Client: How does a binder grip a mostly greasy helical surface while also satisfying the exposed backbone groups and charged side chains around it? That is the problem at this site on a hemerythrin-like domain-containing protein from Chromatiaceae.

The target is: MIAAITDSFTQDHHRCDHLLAATEASIGSGDWSAIEMAATALVDAMNRHFAVEEDVVFPALARVFLVAENPIEIMCSEHAQMRQLFEELGDAVAARDKTAVLGLLETLHFLVQQHNYKEEGVLYPMADGALREQAAEMATLLTHV

The starting design, a 63-residue minibinder, is: MADLTELQRELAAFRREFKEVMPGQSPPELQAWARLYLAYMIAKENGDPSPEAVNRIAREIEQ

Structure prediction before any mutation:
Amino acid sequence: MIAAITDSFTQDHHRCDHLLAATEASIGSGDWSAIEMAATALVDAMNRHFAVEEDVVFPALARVFLVAENPIEIMCSEHAQMRQLFEELGDAVAARDKTAVLGLLETLHFLVQQHNYKEEGVLYPMADGALREQAAEMATLLTHV
Amino acid sequence: MADLTELQRELAAFRREFKEVMPGQSPPELQAWARLYLAYMIAKENGDPSPEAVNRIAREIEQ
Repeated sequence: MIAAITDSFTQDHHRCDHLLAATEASIGSGDWSAIEMAATALVDAMNRHFAVEEDVVFPALARVFLVAENPIEIMCSEHAQMRQLFEELGDAVAARDKTAVLGLLETLHFLVQQHNYKEEGVLYPMADGALREQAAEMATLLTHV
Repeated sequence: MADLTELQRELAAFRREFKEVMPGQSPPELQAWARLYLAYMIAKENGDPSPEAVNRIAREIEQ
């Protein structure tokens, strides 16, 4: 049994987790140019991951699993919540506000962990079962920076 | 009936655990996720995780 969507999208979760950890670690340097660069890479990676889900994976799931419509709306609401935190993160970095940046990264880490748990445990396996013919193509969408 | 009672017990247990790891989710949101998860797991255990089967089981759980 091939789990192409689960494997590729979970691996992208790990990439985003790494970028979050790298942003948190950069704060100790005191180099705000490096901190800004790390935070931008994190936000770009997460926005791209969310866009693939919102534009491709979630609509395909919702078309065949009617029971998933509300859970998917919840996931998209969580994406919107995290995008608002990305804006606040950018503002905090521009203000060089170390305390705000650390607090926002901690909040994002907590939200991302809970969010990813639902995807990896439920939605991605469902997609691999029902969207098998499209799975390889969907996975290629995550190869762009 | 034994299967239905087992399903309701599993749903209640999952809702408790899910609420502990998903703070900020309203009771209807917790119920929506619990219904999806349980319907999917039951369909898998029955050997038919097709969308038709999962959707049908989810409606039965809602009752």

Consultant: Every structure and every effect on binding here is a computational prediction, with no measurement behind it. The binder's helix 2 lies across the target's hydrophobic patch around P71 and V122. Helix 3 meets target V64 through V67, while helix 1 and the following loop reach target Q114 and K118. Each variant is built on the current lead and compared with it.

Client: Binder N55, in helix 3, hydrogen-bonds to the backbone of target V64, L66 and V67. Is N55M predicted to improve binding, or is it a liability?

Consultant: It's a severe predicted liability, leaving no reliable bound arrangement. Methionine lacks the amide that pairs with that backbone, which probably explains the loss.

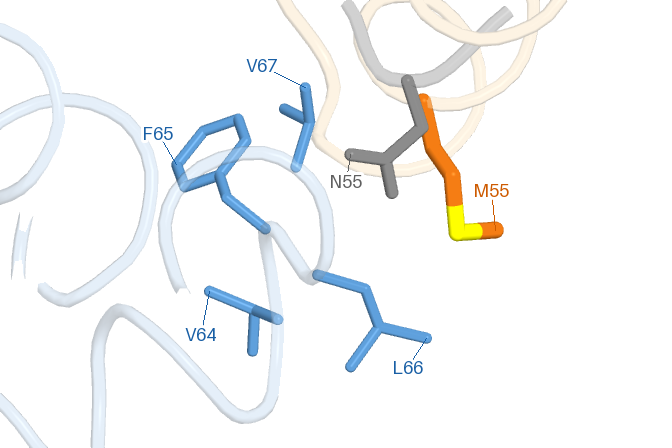
N55M beside target V64, F65, L66 and V67, with the old side chain gray, the new one orange and target residues blue. Each close-up shows one of several predicted models, with close polar atoms joined by dashes; some don't hold up in repeat predictions, and the text doesn't count them.

Client: Binder P51, also in helix 3, rests against target V64 and F65. Is P51F something I'd regret ordering?

Consultant: Probably; predicted binding gets far worse, and the binder's placement becomes uncertain. Phenylalanine may be too bulky for a spot that suits proline's compact ring.

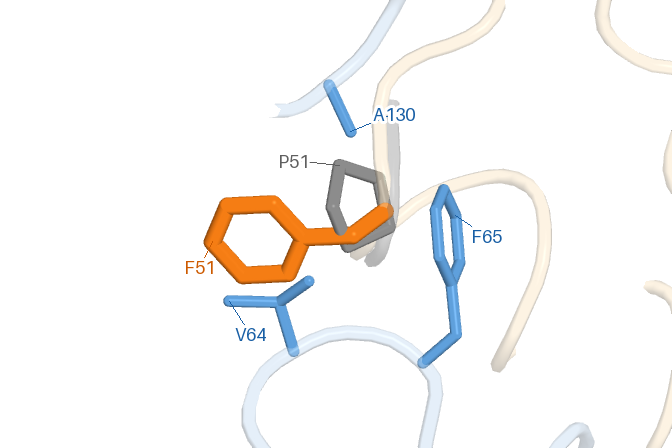
P51F with target V64, F65 and A130.

Client: Binder loop residue M22 touches target Q114, Y117 and K118. Binder W33, in helix 2, sits among target P71, M75, K118, V122 and L123, and N55 holds the target backbone. Is the M22L, W33Y, N55M variant predicted to improve on the current lead?

Consultant: No, a large step backward, with no convincing complex. N55M is damaging enough alone to account for that, so the other mutations can't be judged here.

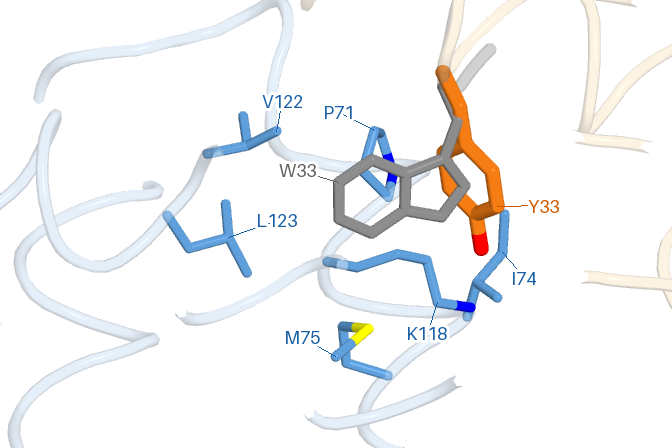
W33Y, with the variant laid onto the earlier pose, near target P71, M75, K118 and V122.

Client: Which direction does predicted affinity move with M22I, changing the binder methionine that lies along target Q114, Y117 and K118?

Consultant: It stays about put. Of those partners, isoleucine keeps only Q114, and the hydrogen bonds from binder V21 to target Q114 and binder Y40 to target P125 disappear. Those contacts seem dispensable in this setting.

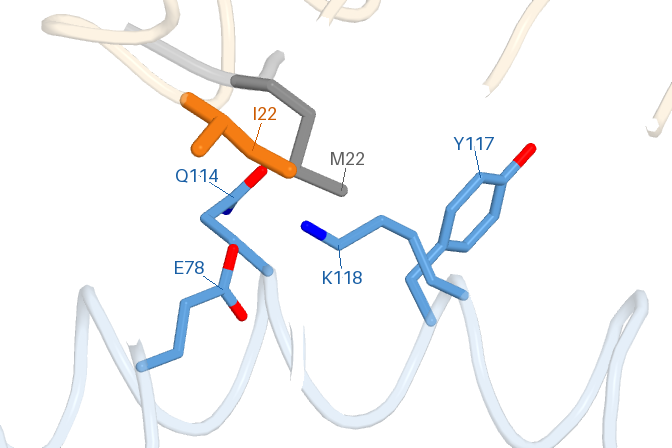
M22I with target E78, Q114, Y117 and K118.

Client: Does N55D, replacing the amide bonded to target V64, L66 and V67, bring about stronger predicted binding?

Consultant: No; modelled binding roughly matches the current lead. Aspartate has asparagine's shape and still accepts hydrogen bonds from the backbone of target L66 and V67, which apparently suffices. The bond to target V64 goes, presumably because a carboxylate cannot donate one.

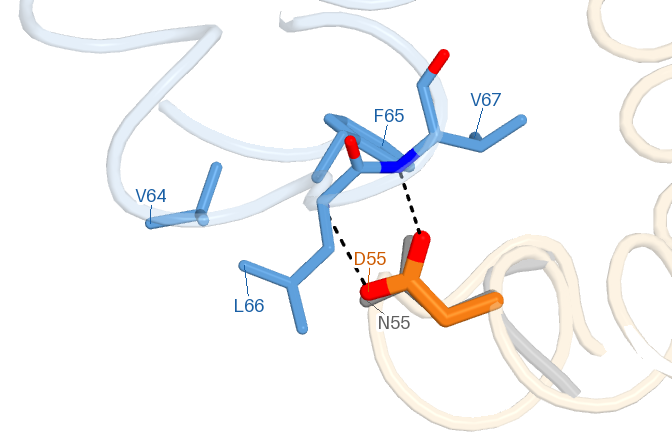
N55D with target V64, F65, L66 and V67.

Client: Binder L36, in helix 2, contacts target V67, A68, P71, V122 and M126, sharing P71 and V122 with binder W33. Binder P51 meets target V64 and F65. Are W33F, L36Q and P51F together expected to improve binding, or are they a liability?

Consultant: A major predicted liability; no dependable docking emerges. Shrinking an aromatic ring and burying a polar amide could both hurt, but P51F alone already has this effect.

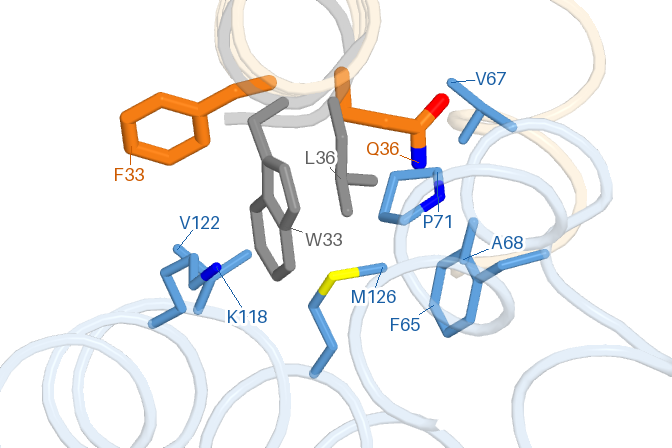
W33F and L36Q, laid onto the earlier pose, near target V67, P71, V122 and M126.

Client: Would I regret ordering W33M, which replaces the tryptophan spanning target P71, M75, K118, V122 and L123?

Consultant: Probably; computed binding is far worse, with no trustworthy pose. Methionine is hydrophobic, but a thin, flexible chain likely cannot fill the space of a broad, rigid ring.

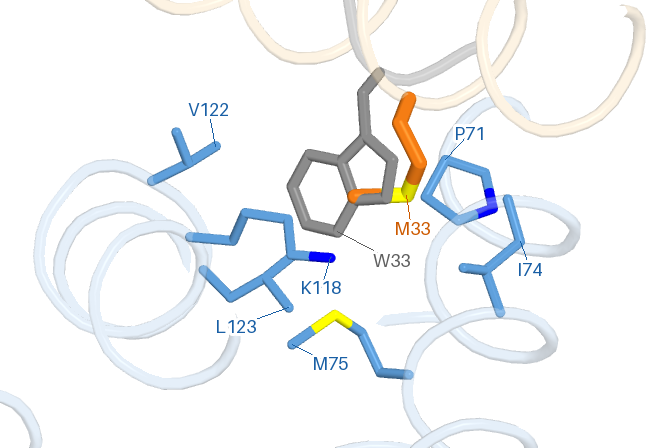
W33M among target P71, I74, M75, K118, V122 and L123.

Client: Would you let me know whether W33Y alone, at that same hydrophobic patch, is predicted to be an improvement?

Consultant: No, a big step backward, again without a clear binding mode. Aromatic character seems insufficient: tyrosine is smaller than tryptophan and would bring a hydroxyl into greasy surroundings.

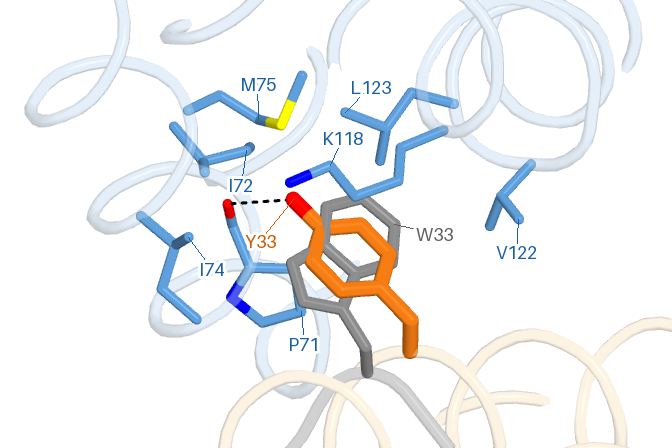
W33Y with target residues including P71, M75, V122 and L123.

Client: In helix 1, binder F18 touches target K118, and binder V21 hydrogen-bonds through its backbone to target Q114. Binder loop residue P23 touches target F110. Which way does predicted affinity move with F18E, V21S and P23Y?

Consultant: Essentially nowhere. None of the new residues keeps a steady contact, and binder M22 lets go too. That suggests helices 2 and 3 can hold the interface largely by themselves.

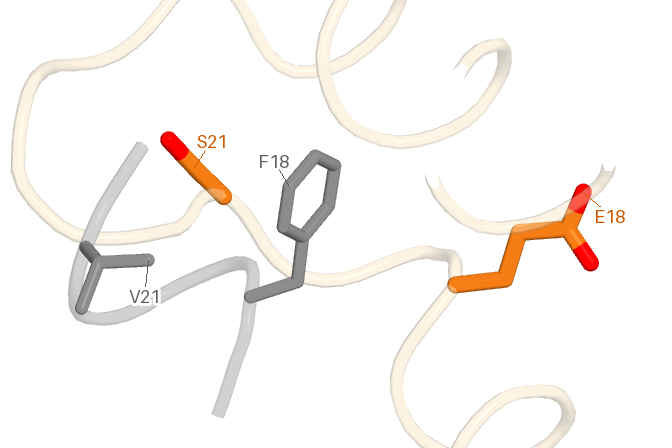
F18E and V21S, with the old binder laid onto the new pose and no target residue near enough to draw.

Client: Does P51L, at the proline against target V64 and F65, bring about stronger modelled binding?

Consultant: No, predicted binding weakens sharply, and the binder has no well-defined seat. Hydrophobicity apparently doesn't substitute for proline's shape or its restraint on the backbone.

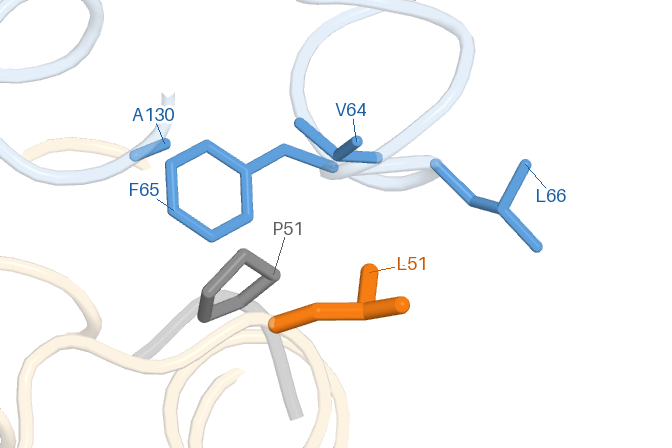
P51L with target V64, F65, L66 and A130.

Client: Binder Y37, in helix 2, leans on target V122. Is Y37W predicted to help binding, or is it a liability?

Consultant: Neither; it's computed to be neutral. Tryptophan keeps target V122 and also reaches Y117, so an added contact need not bring a benefit.

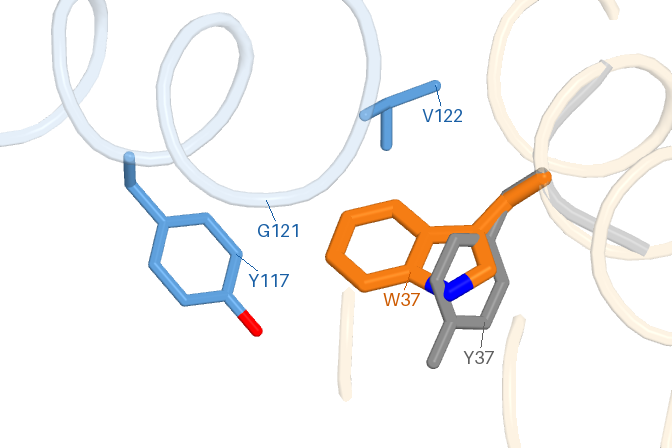
Y37W with target Y117, G121 and V122.

Client: Is P51E, putting a charge where proline meets target V64 and F65, something I'd regret ordering?

Consultant: Probably; expected binding is much worse, with no credible complex. Aromatic, aliphatic and charged replacements all fare alike, pointing to proline's compactness or backbone geometry. The starting design remains the current lead.

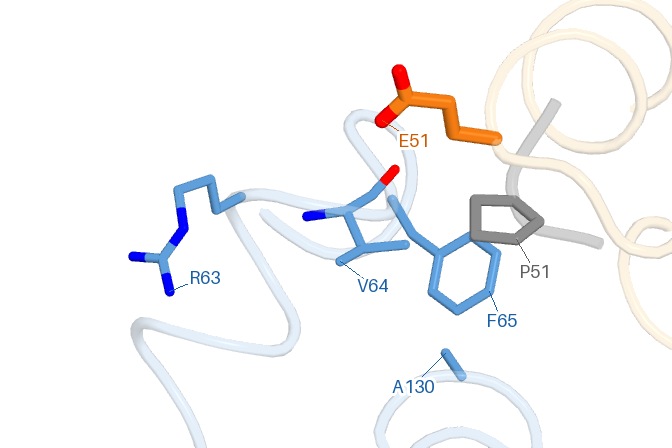
P51E with target R63, V64, F65 and A130.

Client: Binder loop residue Q25 hydrogen-bonds to target E78. Is the Q25L variant predicted to improve on the current lead?

Consultant: Yes, an improvement, and it becomes the current lead. Leucine only grazes target I74 and E78, while binder F18 loses target K118 and binder V21 loses its bond to target Q114. The contacts don't explain this gain.

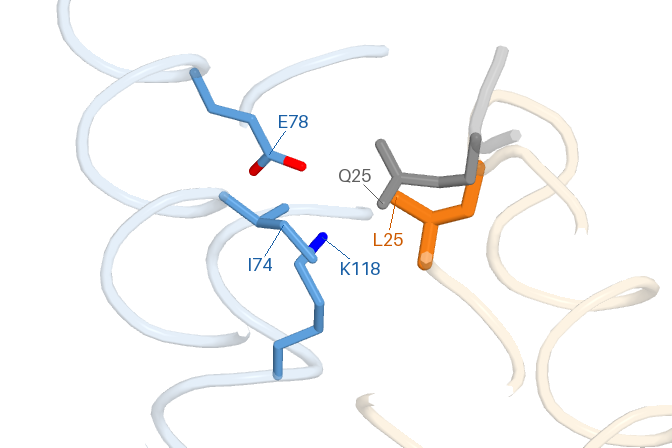
Q25L with target I74, E78 and K118.

Client: In helix 2, binder R35 now touches target V67, and binder Y40 covers target P125 and M126. Binder E60, in helix 3, has no steady partner. Where does predicted affinity go with R35K, Y40K and E60R?

Consultant: Downward, so these mutations are dropped. Binder K35 keeps target V67 and binder R60 stays free, but K40 holds only target M126. Binder M22, Y37 and P51 also lose contacts. Removing the tyrosine ring is a plausible cause, though it isn't isolated.

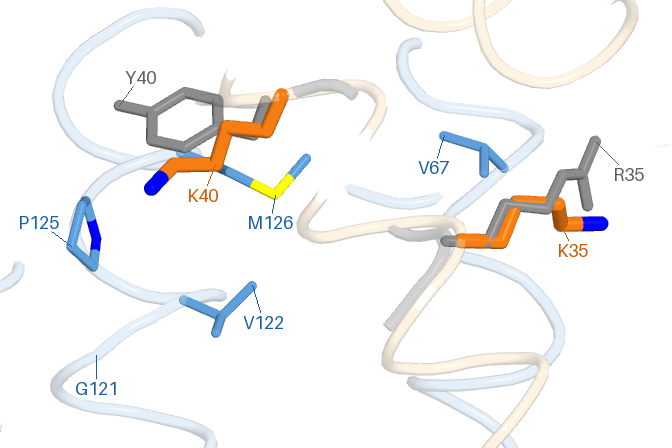
Y40K and R35K with target V67, G121, V122, P125 and M126.

Client: Does M22N, at the loop methionine against target Q114, Y117 and K118, bring about stronger predicted binding?

Consultant: Yes, stronger binding is predicted, and M22N joins Q25L in the current lead. Asparagine gives up target Y117, keeps Q114 and K118, and adds a hydrogen bond to K118. Binder F18 also gains target V122. Since isoleucine is neutral in the starting design, a short polar group may suit this rim better than a greasy one.

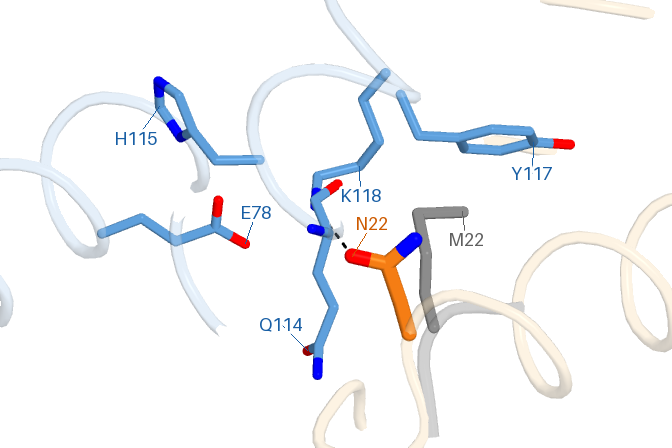
M22N with target E78, Q114, H115, Y117 and K118.

Client: Binder E29, in helix 2, lies against target I74; binder G24 in the loop and E62 in helix 3 make no lasting contact. Are G24N, E29Q and E62D predicted to improve binding, or are they a liability?

Consultant: They improve predicted binding, and all are carried forward. Binder Q29 keeps target I74, binder N24 and D62 remain unengaged, and binder N22 gains a hydrogen bond to the backbone of target Q114. A reshaped loop or less negative charge near target E78 might help, but no single mutation can take the credit.

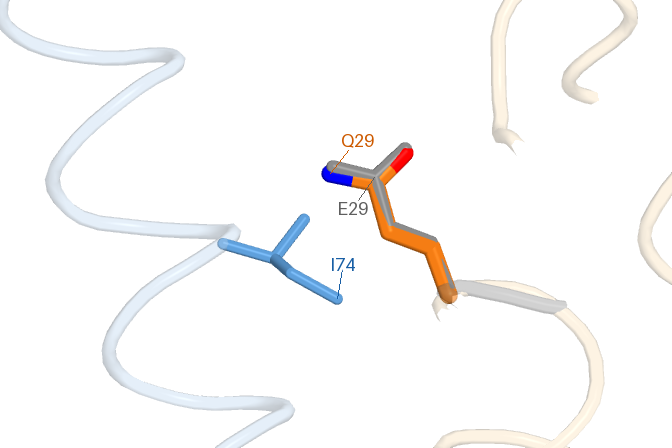
E29Q with target I74.

Client: Binder N55 still bonds to the backbone of target V64, L66 and V67. Would I regret ordering N55D on this lead?

Consultant: Probably; predicted binding gets worse, so asparagine stays. Aspartate again keeps the bonds to target L66 and V67 and loses V64, but now binder N22 also loses its backbone bond to target Q114. That may be why a previously neutral mutation carries a cost here.

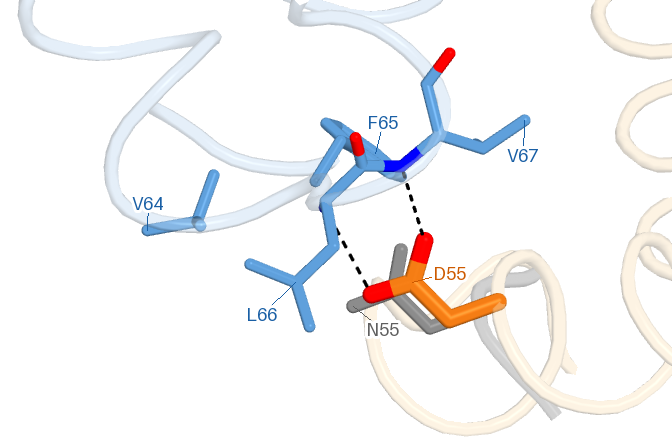
N55D beside the target segment V64, F65, L66 and V67.

Client: Binder F18 now contacts target Y117, K118 and V122, binder V21 meets target Y117, and binder A32, in helix 2, sits against target N70 and P71. Is the F18Y, V21D, A32D variant predicted to be an improvement?

Consultant: No, a large step backward. Binder D32 gains a hydrogen bond to target N70, but Y18 keeps only target K118, and D21 merely brushes target F110 and Q114. Binder N22 and Y37 lose contacts too. Carboxylates may be costly to strip of water beside this hydrophobic surface, although the mutations' effects can't be separated.

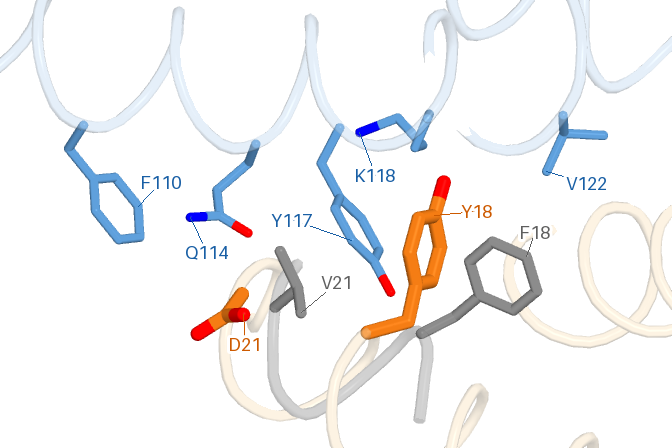
F18Y and V21D with target F110, Q114, Y117, K118 and V122.

Client: Which design comes out best overall?

Consultant: The one carrying M22N, G24N, Q25L, E29Q and E62D. It is predicted to bind far better than the start, with a confidently modelled interface.

Its sequence is: MADLTELQRELAAFRREFKEVNPNLSPPQLQAWARLYLAYMIAKENGDPSPEAVNRIAREIDQ

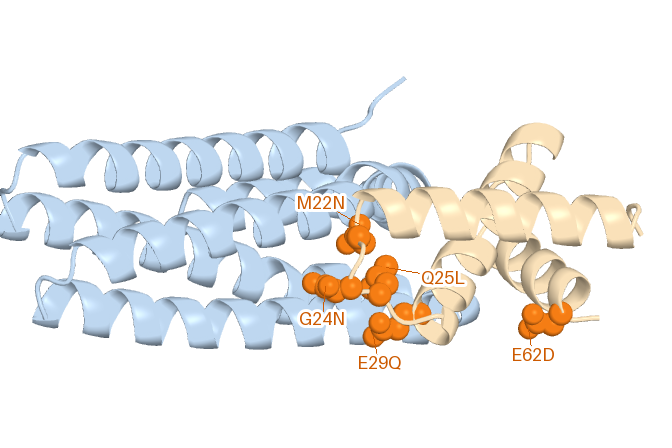
The whole final complex, with the target pale blue, the binder pale orange and side chains that differ from the start as orange spheres.

Client: What does this target want from a binder?

Consultant: The predictions favor a closely fitted hydrophobic center on helix 2. Binder W33 supplies a broad ring between target P71, M75 and V122, and neither methionine nor tyrosine replaces it. Binder L36 and Y40 extend that surface toward target M126, although they are changed only alongside other mutations. On helix 3, the predictions favor compact P51 against target V64 and F65, and an amide at N55 to both donate and accept hydrogen bonds with the target backbone.

The binder's loop and its surroundings offer more room for predicted gains: asparagine at 22 for target Q114 and K118, leucine at 25 for unclear reasons, and N24, Q29 and D62 as a group. The predictions argue against larger side chains at binder position 51, smaller ones at 33, and methionine or, in the improved design, aspartate at 55. More tentatively, they disfavor lysine at 40 and acidic residues at 21 and 32.